Substitutions in a minibinder against archaeal SRP19

The target was the archaeal signal recognition particle 19 kDa protein: MKDYDHNIIWLDYFNKTLSRKKGRRLPKDKCVFDPSLNELIESSKAAGLQPTETDDQARYPRRSYVRSGYIILEKKSSKTKILNKISEKLVAKRAKQSK

The starting design was a minibinder of 69 residues: MSKKERIKLEHELDDFLSELHYYYKKKYGEPPKYYEWDFDENNNPYAKLYFRGKTYKIDSKELEEMLKQ

Co-folded model of the target and the binder:
């Protein structure tokens, strides 16, 4: 694959309702139910990762019947490391809201 | 191929489709109407996209070369 200067981070990566085959990229205990794009943006910022672009109308590849969304981040570390940083903030944010 | 290796490959193929989506949106102002990958009868991956009335196919040799990046 061509080396890109960015990471595309989909909502689906963090969605507890999805199987890994359908786009989830983290264990379910590191995911949340039906995350919103605003939550992803806020969690990214809380992790020190400023989105350069967002798209709230995009549909996850091969599942074009389901609206999703993504953010674009500058490629500064591995995608796996970035996902774990964002997940930590997203899960923590949801835990506070359920109080 | 193991189940774990298959899922990893499927994620790499999804990442490739995500880059195509973003590339078309940036270059042409809109993403492809649809895009997909699949495996042929010999378990070789290929991808297709439909953009502005035309279908573009990326065969397994070309796709594997792109994934090596």
């Amino acid at each position: 694959m061509k080396d890109y200067d960015h990471n595309i981070i989909w909502l689906d990566y963090f969605n507890k309702t999805l199987s890994r085959k359908k786009g989830r990229r983290l264990p379910k205990d590191k995911c949340v139910f039906d995350p919103s794009l605003n939550e992803l943006i806020e969690s990214s910022k809380a992790a020190g990762l400023q989105p350069t672009e967002t798209d709230d109308q995009a549909r996850y590849p091969r599942r074009s019947y389901v609206r999703s969304g993504y953010i674009i981040l500058e490629k500064k570390s591995s995608k796996t490391k970035i996902l774990n940083k964002i997940s930590e903030k997203l899960v923590a944010k949801r835990a506070k809201q359920s109080k | 191929m193991s189940k774990k290796e298959r899922i990893k490959l499927e994620h790499e193929l999804d990442d490739f489709l995500s880059e195509l989506h973003y590339y078309y949106k940036k270059k042409y102002g809109e993403p492809p109407k649809y895009y997909e990958w699949d495996f042929d009868e010999n378990n070789n991956p290929y991808a297709k996209l439909y953009f502005r009335g035309k279908t573009y196919k990326i065969d397994s040799k070309e796709l594997e070369e792109m994934l090596k990046q």

The site had a basic side, formed by target Arg20, Arg25 and Lys79, and a stretch of sheet carrying His6, Ile8, Trp10, Glu53 and Ile72. Beside them, a target loop presented Tyr60, Pro61 and Arg62. The binder laid its first helix across this surface, while its first strand met the loop. All structures here were computed, and every gain or loss in binding is a prediction that no measurement has checked.

The first variant changed binder tyrosine 22 to phenylalanine. This helix residue lay against target His6, Ile8 and Ile72 and hydrogen-bonded to Glu53. Predicted affinity fell, leaving the starting design as the current lead. Phenylalanine kept Ile8 and Ile72 but lost His6 and Glu53, suggesting that the hydroxyl helped anchor the ring on the sheet.

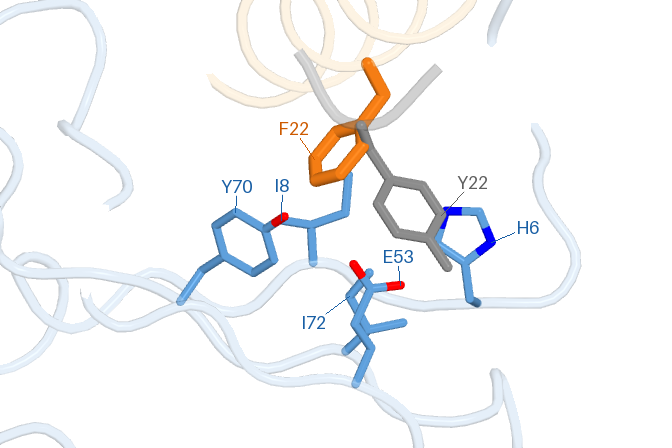
Tyrosine 22 (gray) to phenylalanine (orange), with target His6, Ile8, Glu53, Tyr70 and Ile72 in blue. These views use one predicted model apiece and draw its polar contacts as dashes; the description keeps to bonds found in a majority of the models.

Changing glutamate 12 to aspartate shortened a helix side chain that only grazed target Met1. Predicted binding was about the same, and the substitution was not kept. Aspartate was just as peripheral, which probably explains the indifference.

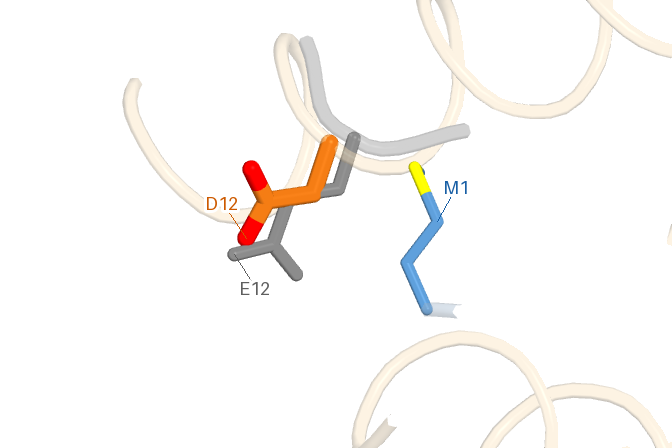
Glutamate 12 to aspartate, beside target Met1.

Next door, histidine 11 was changed to aspartate. The histidine had hydrogen-bonded to the backbone of target Arg20 and rested against Arg25. This variant was a better predicted binder and became the current lead. Aspartate formed salt bridges with both arginines, and that charge pairing seems to have outweighed the loss of contact between binder Asp14 and target Tyr60.

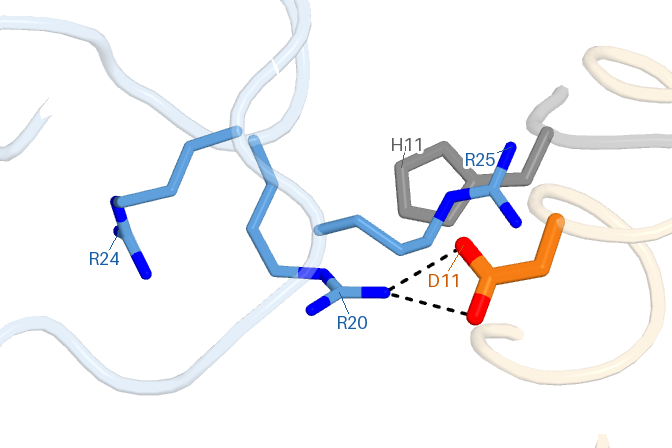
Histidine 11 to aspartate, with target Arg20, Arg24 and Arg25.

A turn along the helix, aspartate 15 to glutamate lengthened a residue that was salt-bridged to target Arg25 and Lys79. Predicted affinity fell sharply. Glutamate kept both bridges, but binder Asp11 lost its hold on Arg25. The extra methylene may have upset the way neighbouring acids shared that arginine.

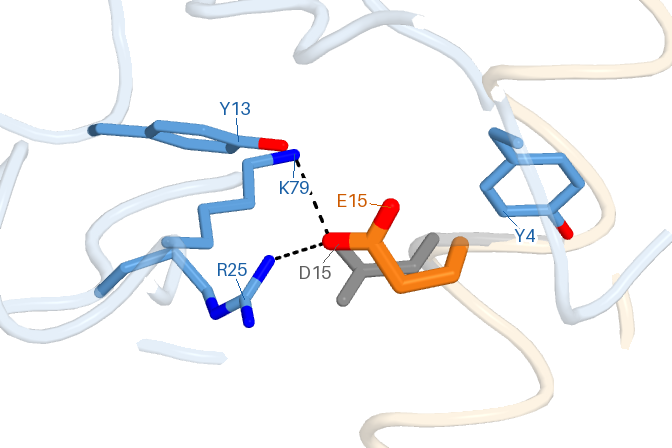
Aspartate 15 to glutamate, with target Tyr4, Tyr13, Arg25 and Lys79.

Leucine 17 to proline replaced a mid-helix residue that nestled against target Pro61 and Arg62. By the model, the variant was less likely to bind. The new residue reached only Pro61 and, having no amide hydrogen, probably strained the helix too.

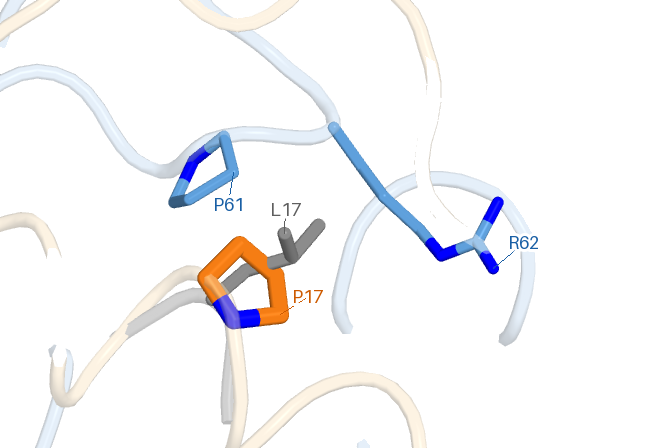
Leucine 17 to proline, with target Pro61 and Arg62.

Aspartate 11 to glutamine altered the current lead's partner for target Arg20 and Arg25. The result was a poorer predicted binder. Glutamine still lay against Arg25 and made a backbone hydrogen bond to it, much as histidine had, but the salt bridges were gone. Both comparisons pointed to negative charge as the useful feature here.

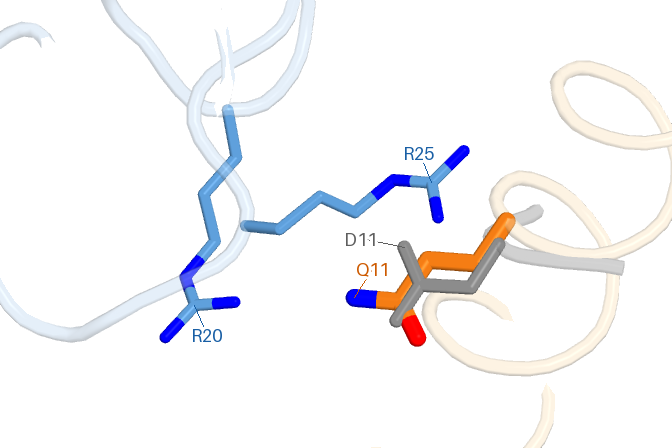
Aspartate 11 to glutamine, with target Arg20 and Arg25.

One variant combined glutamate 19 to methionine in the helix with glutamate 36 to glutamine in the first strand. Glu19 had touched target Tyr4 and hydrogen-bonded to His6, while Glu36 scarcely reached target Arg62. Predicted affinity dropped. Methionine kept Tyr4 but lost the hydrogen bond, and glutamine settled against Arg62. The missing bond is a plausible cause, although the two substitutions were not separated.

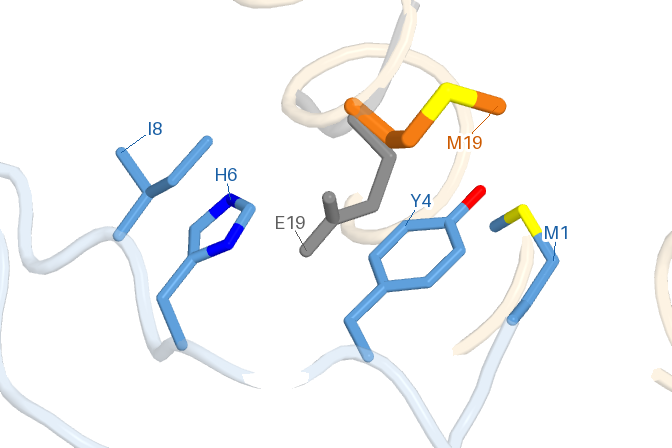
Glutamate 19 to methionine, with target Met1, Tyr4, His6 and Ile8.

Glutamate 19 to asparagine then changed that same partner of target Tyr4 and His6 on its own. This gave a poorer predicted binder. Asparagine hydrogen-bonded to Tyr4 instead of His6. As neither replacement preserved the His6 bond, the position seemed to need both reach and a good acceptor.

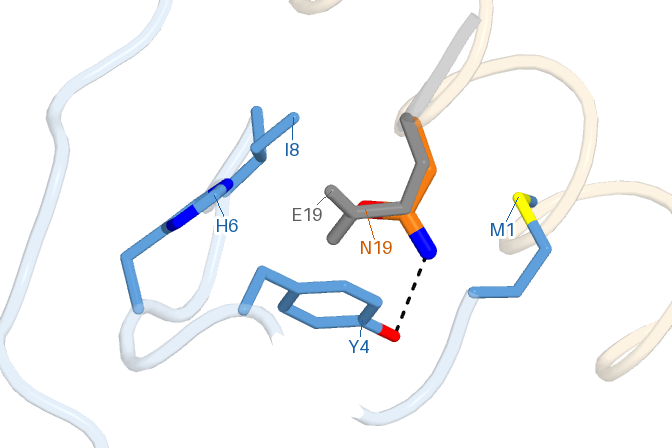
Glutamate 19 to asparagine, with target Met1, Tyr4, His6 and Ile8.

Lysine 33 to tyrosine and asparagine 43 to aspartate came together, in the binder's first and second strands, where neither residue had a lasting contact with the target. Predicted affinity was essentially unchanged, and the pair was dropped. Both new side chains stayed clear of the interface, and a restored hydrogen bond from binder Asp14 to target Tyr60 brought no evident benefit.

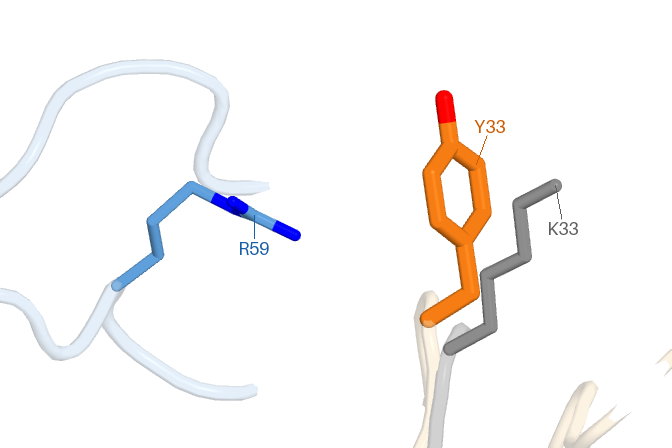
Lysine 33 to tyrosine, with target Arg59.

Tyrosine 34 to phenylalanine removed the hydroxyl from another first-strand residue without a stable partner on the target. Predicted affinity rose, and this became the current lead, with Asp11 retained. The ring met target Pro61, displacing binder Tyr35 in that role, and its greater hydrophobicity plausibly suited the proline. Indirect effects may also have helped, since binder Ile7 now touched target Arg20 and binder Asp14 hydrogen-bonded to target Tyr13.

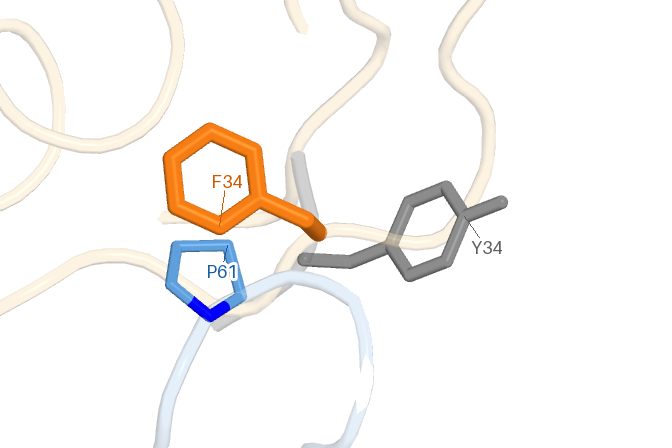
Tyrosine 34 to phenylalanine, with target Pro61.

Back in the helix, aspartate 14 to valine was paired with serine 18 to methionine. Asp14 by now hydrogen-bonded to target Tyr13 and Tyr60 and formed a salt bridge with Arg25, while Ser18 hydrogen-bonded to target Trp10. The model made this variant less likely to bind. Valine merely touched Tyr13, and methionine spread over target Trp10, Tyr60 and Pro61, as binder Leu17 lost Pro61. Nonpolar contact apparently could not replace the polar network, though the cost cannot be assigned to either substitution alone.

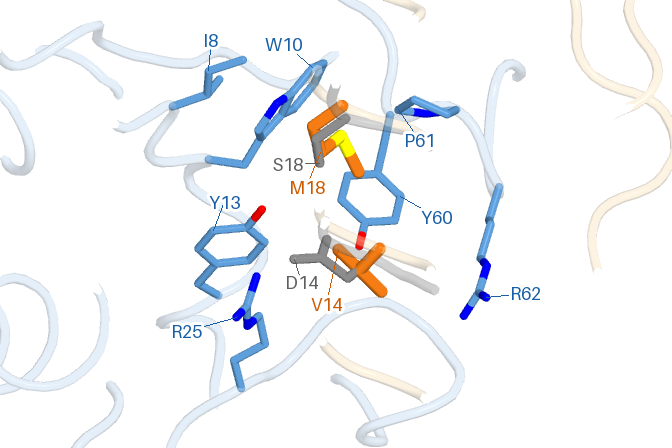
Aspartate 14 to valine and serine 18 to methionine, with target Trp10, Tyr13, Arg25, Tyr60 and Pro61 among the residues drawn.

Glutamate 10 to tryptophan replaced a helix residue that formed a salt bridge with target Arg62. It produced a poorer predicted binder. The indole leaned on target Lys21 and Arg62, which presumably did not repay the lost charge pair.

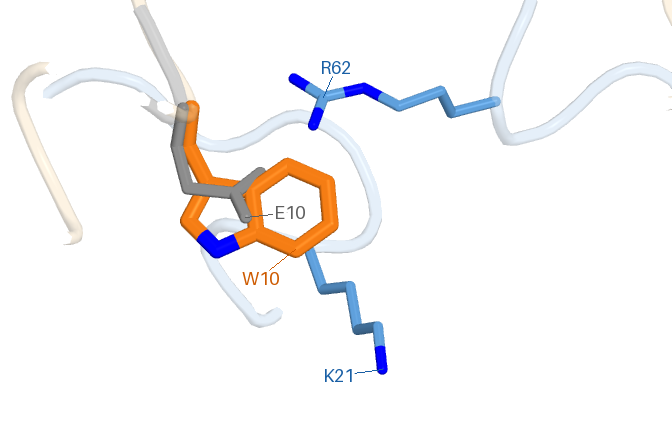
Glutamate 10 to tryptophan, with target Lys21 and Arg62.

Leucine 13 to asparagine, one turn on, changed a side chain lying against the same target Arg62. Predicted affinity fell. Asparagine hydrogen-bonded to the arginine, but leucine's nonpolar surface and stronger preference for helix may have been worth more.

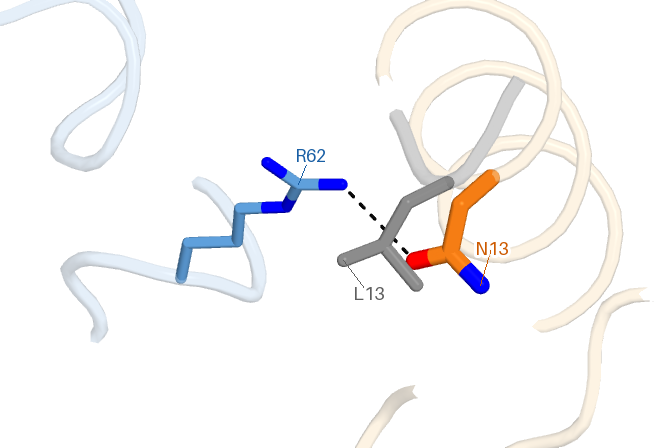
Leucine 13 to asparagine, with target Arg62.

Another helix variant joined aspartate 11 to tryptophan with histidine 21 to leucine. The aspartate had bridged target Arg20 and Arg25, and the histidine had rested on target Trp10. Binding became less likely, by the model. Tryptophan lay against Arg25 without salt bridges, leucine touched target Trp10 and Pro61, and binder Asp14 lost target Tyr13. This fits the earlier preference for an acid at position 11, but the leucine's own effect remained unknown.

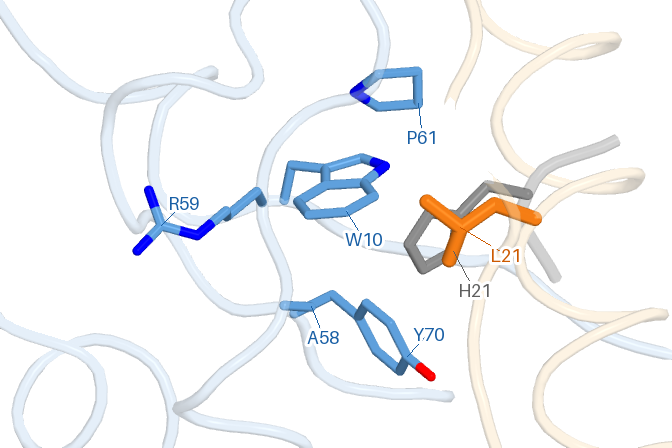
Histidine 21 to leucine, with target Trp10, Ala58, Arg59, Pro61 and Tyr70.

Aspartate 14 to glutamate extended the helix residue held among target Tyr13, Arg25 and Tyr60. The variant was a poorer predicted binder than the current lead. Glutamate kept the salt bridge and the Tyr13 hydrogen bond but lost the bond to Tyr60, so the shorter acid probably fitted this spot better.

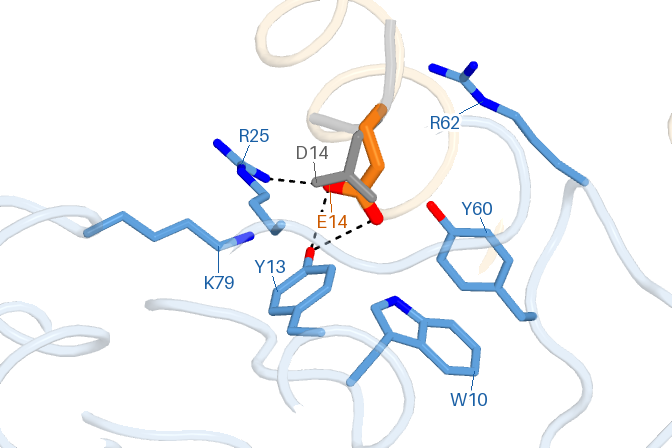
Aspartate 14 to glutamate, with target Trp10, Tyr13, Arg25, Tyr60, Arg62 and Lys79.

Lysine 33 to phenylalanine and aspartate 38 to glycine changed two first-strand residues that had no persistent contact with the target. Predicted affinity rose, and both were carried into the current lead. Phenylalanine only brushed target Ser64 and glycine found no steady partner, so the contacts do not explain the gain. Neither substitution can take the credit alone.

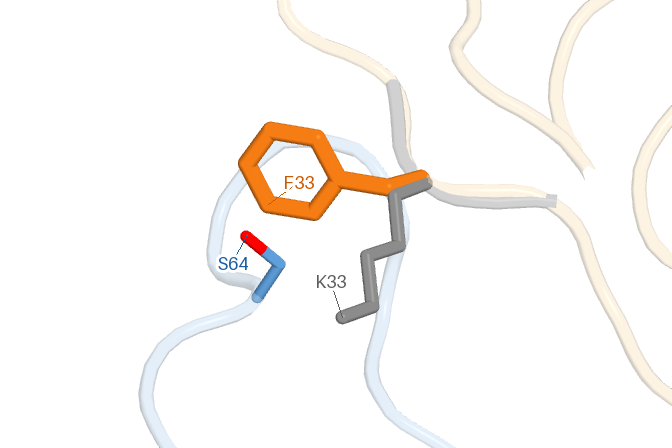
Lysine 33 to phenylalanine, with target Ser64.

That variant was the best overall, carrying Asp11, Phe33, Phe34 and Gly38. It was a far better predicted binder than the starting design, and its interface was modelled with confidence. Its sequence was: MSKKERIKLEDELDDFLSELHYYYKKKYGEPPFFYEWGFDENNNPYAKLYFRGKTYKIDSKELEEMLKQ

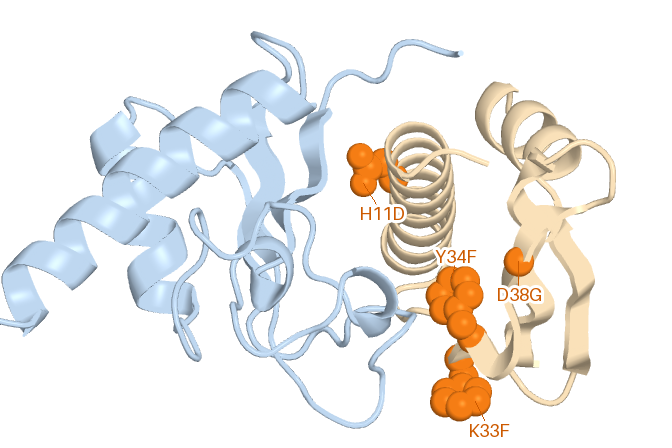
The final complex, with the target pale blue, the binder pale orange and the side chains that differ from the start as orange spheres.

Against this target, the predictions favored a helix with an acidic face toward the basic residues. Binder Glu10 paired with target Arg62, and binder Asp11, Asp14 and Asp15 gathered around target Arg25. Asp14 also bonded to target Tyr13 and Tyr60, and Asp15 to target Lys79, although Asp11's bridge to target Arg20 was absent from the final model. Farther along, the favored side chains were hydrogen-bonding ones: binder Glu19 for target His6, Tyr22 for target Glu53 and, less certainly, Ser18 for target Trp10. The target's Pro61 and Arg62 were best covered by nonpolar binder residues, namely Leu13, Leu17 and Phe34. Binder Phe33 and Gly38 were favored as a pair, for unclear reasons.

The predictions argued against neutralizing the binder's interface acids, lengthening its aspartates at 14 and 15, putting proline in its first helix, or trading its well-placed polar contacts for hydrophobic bulk.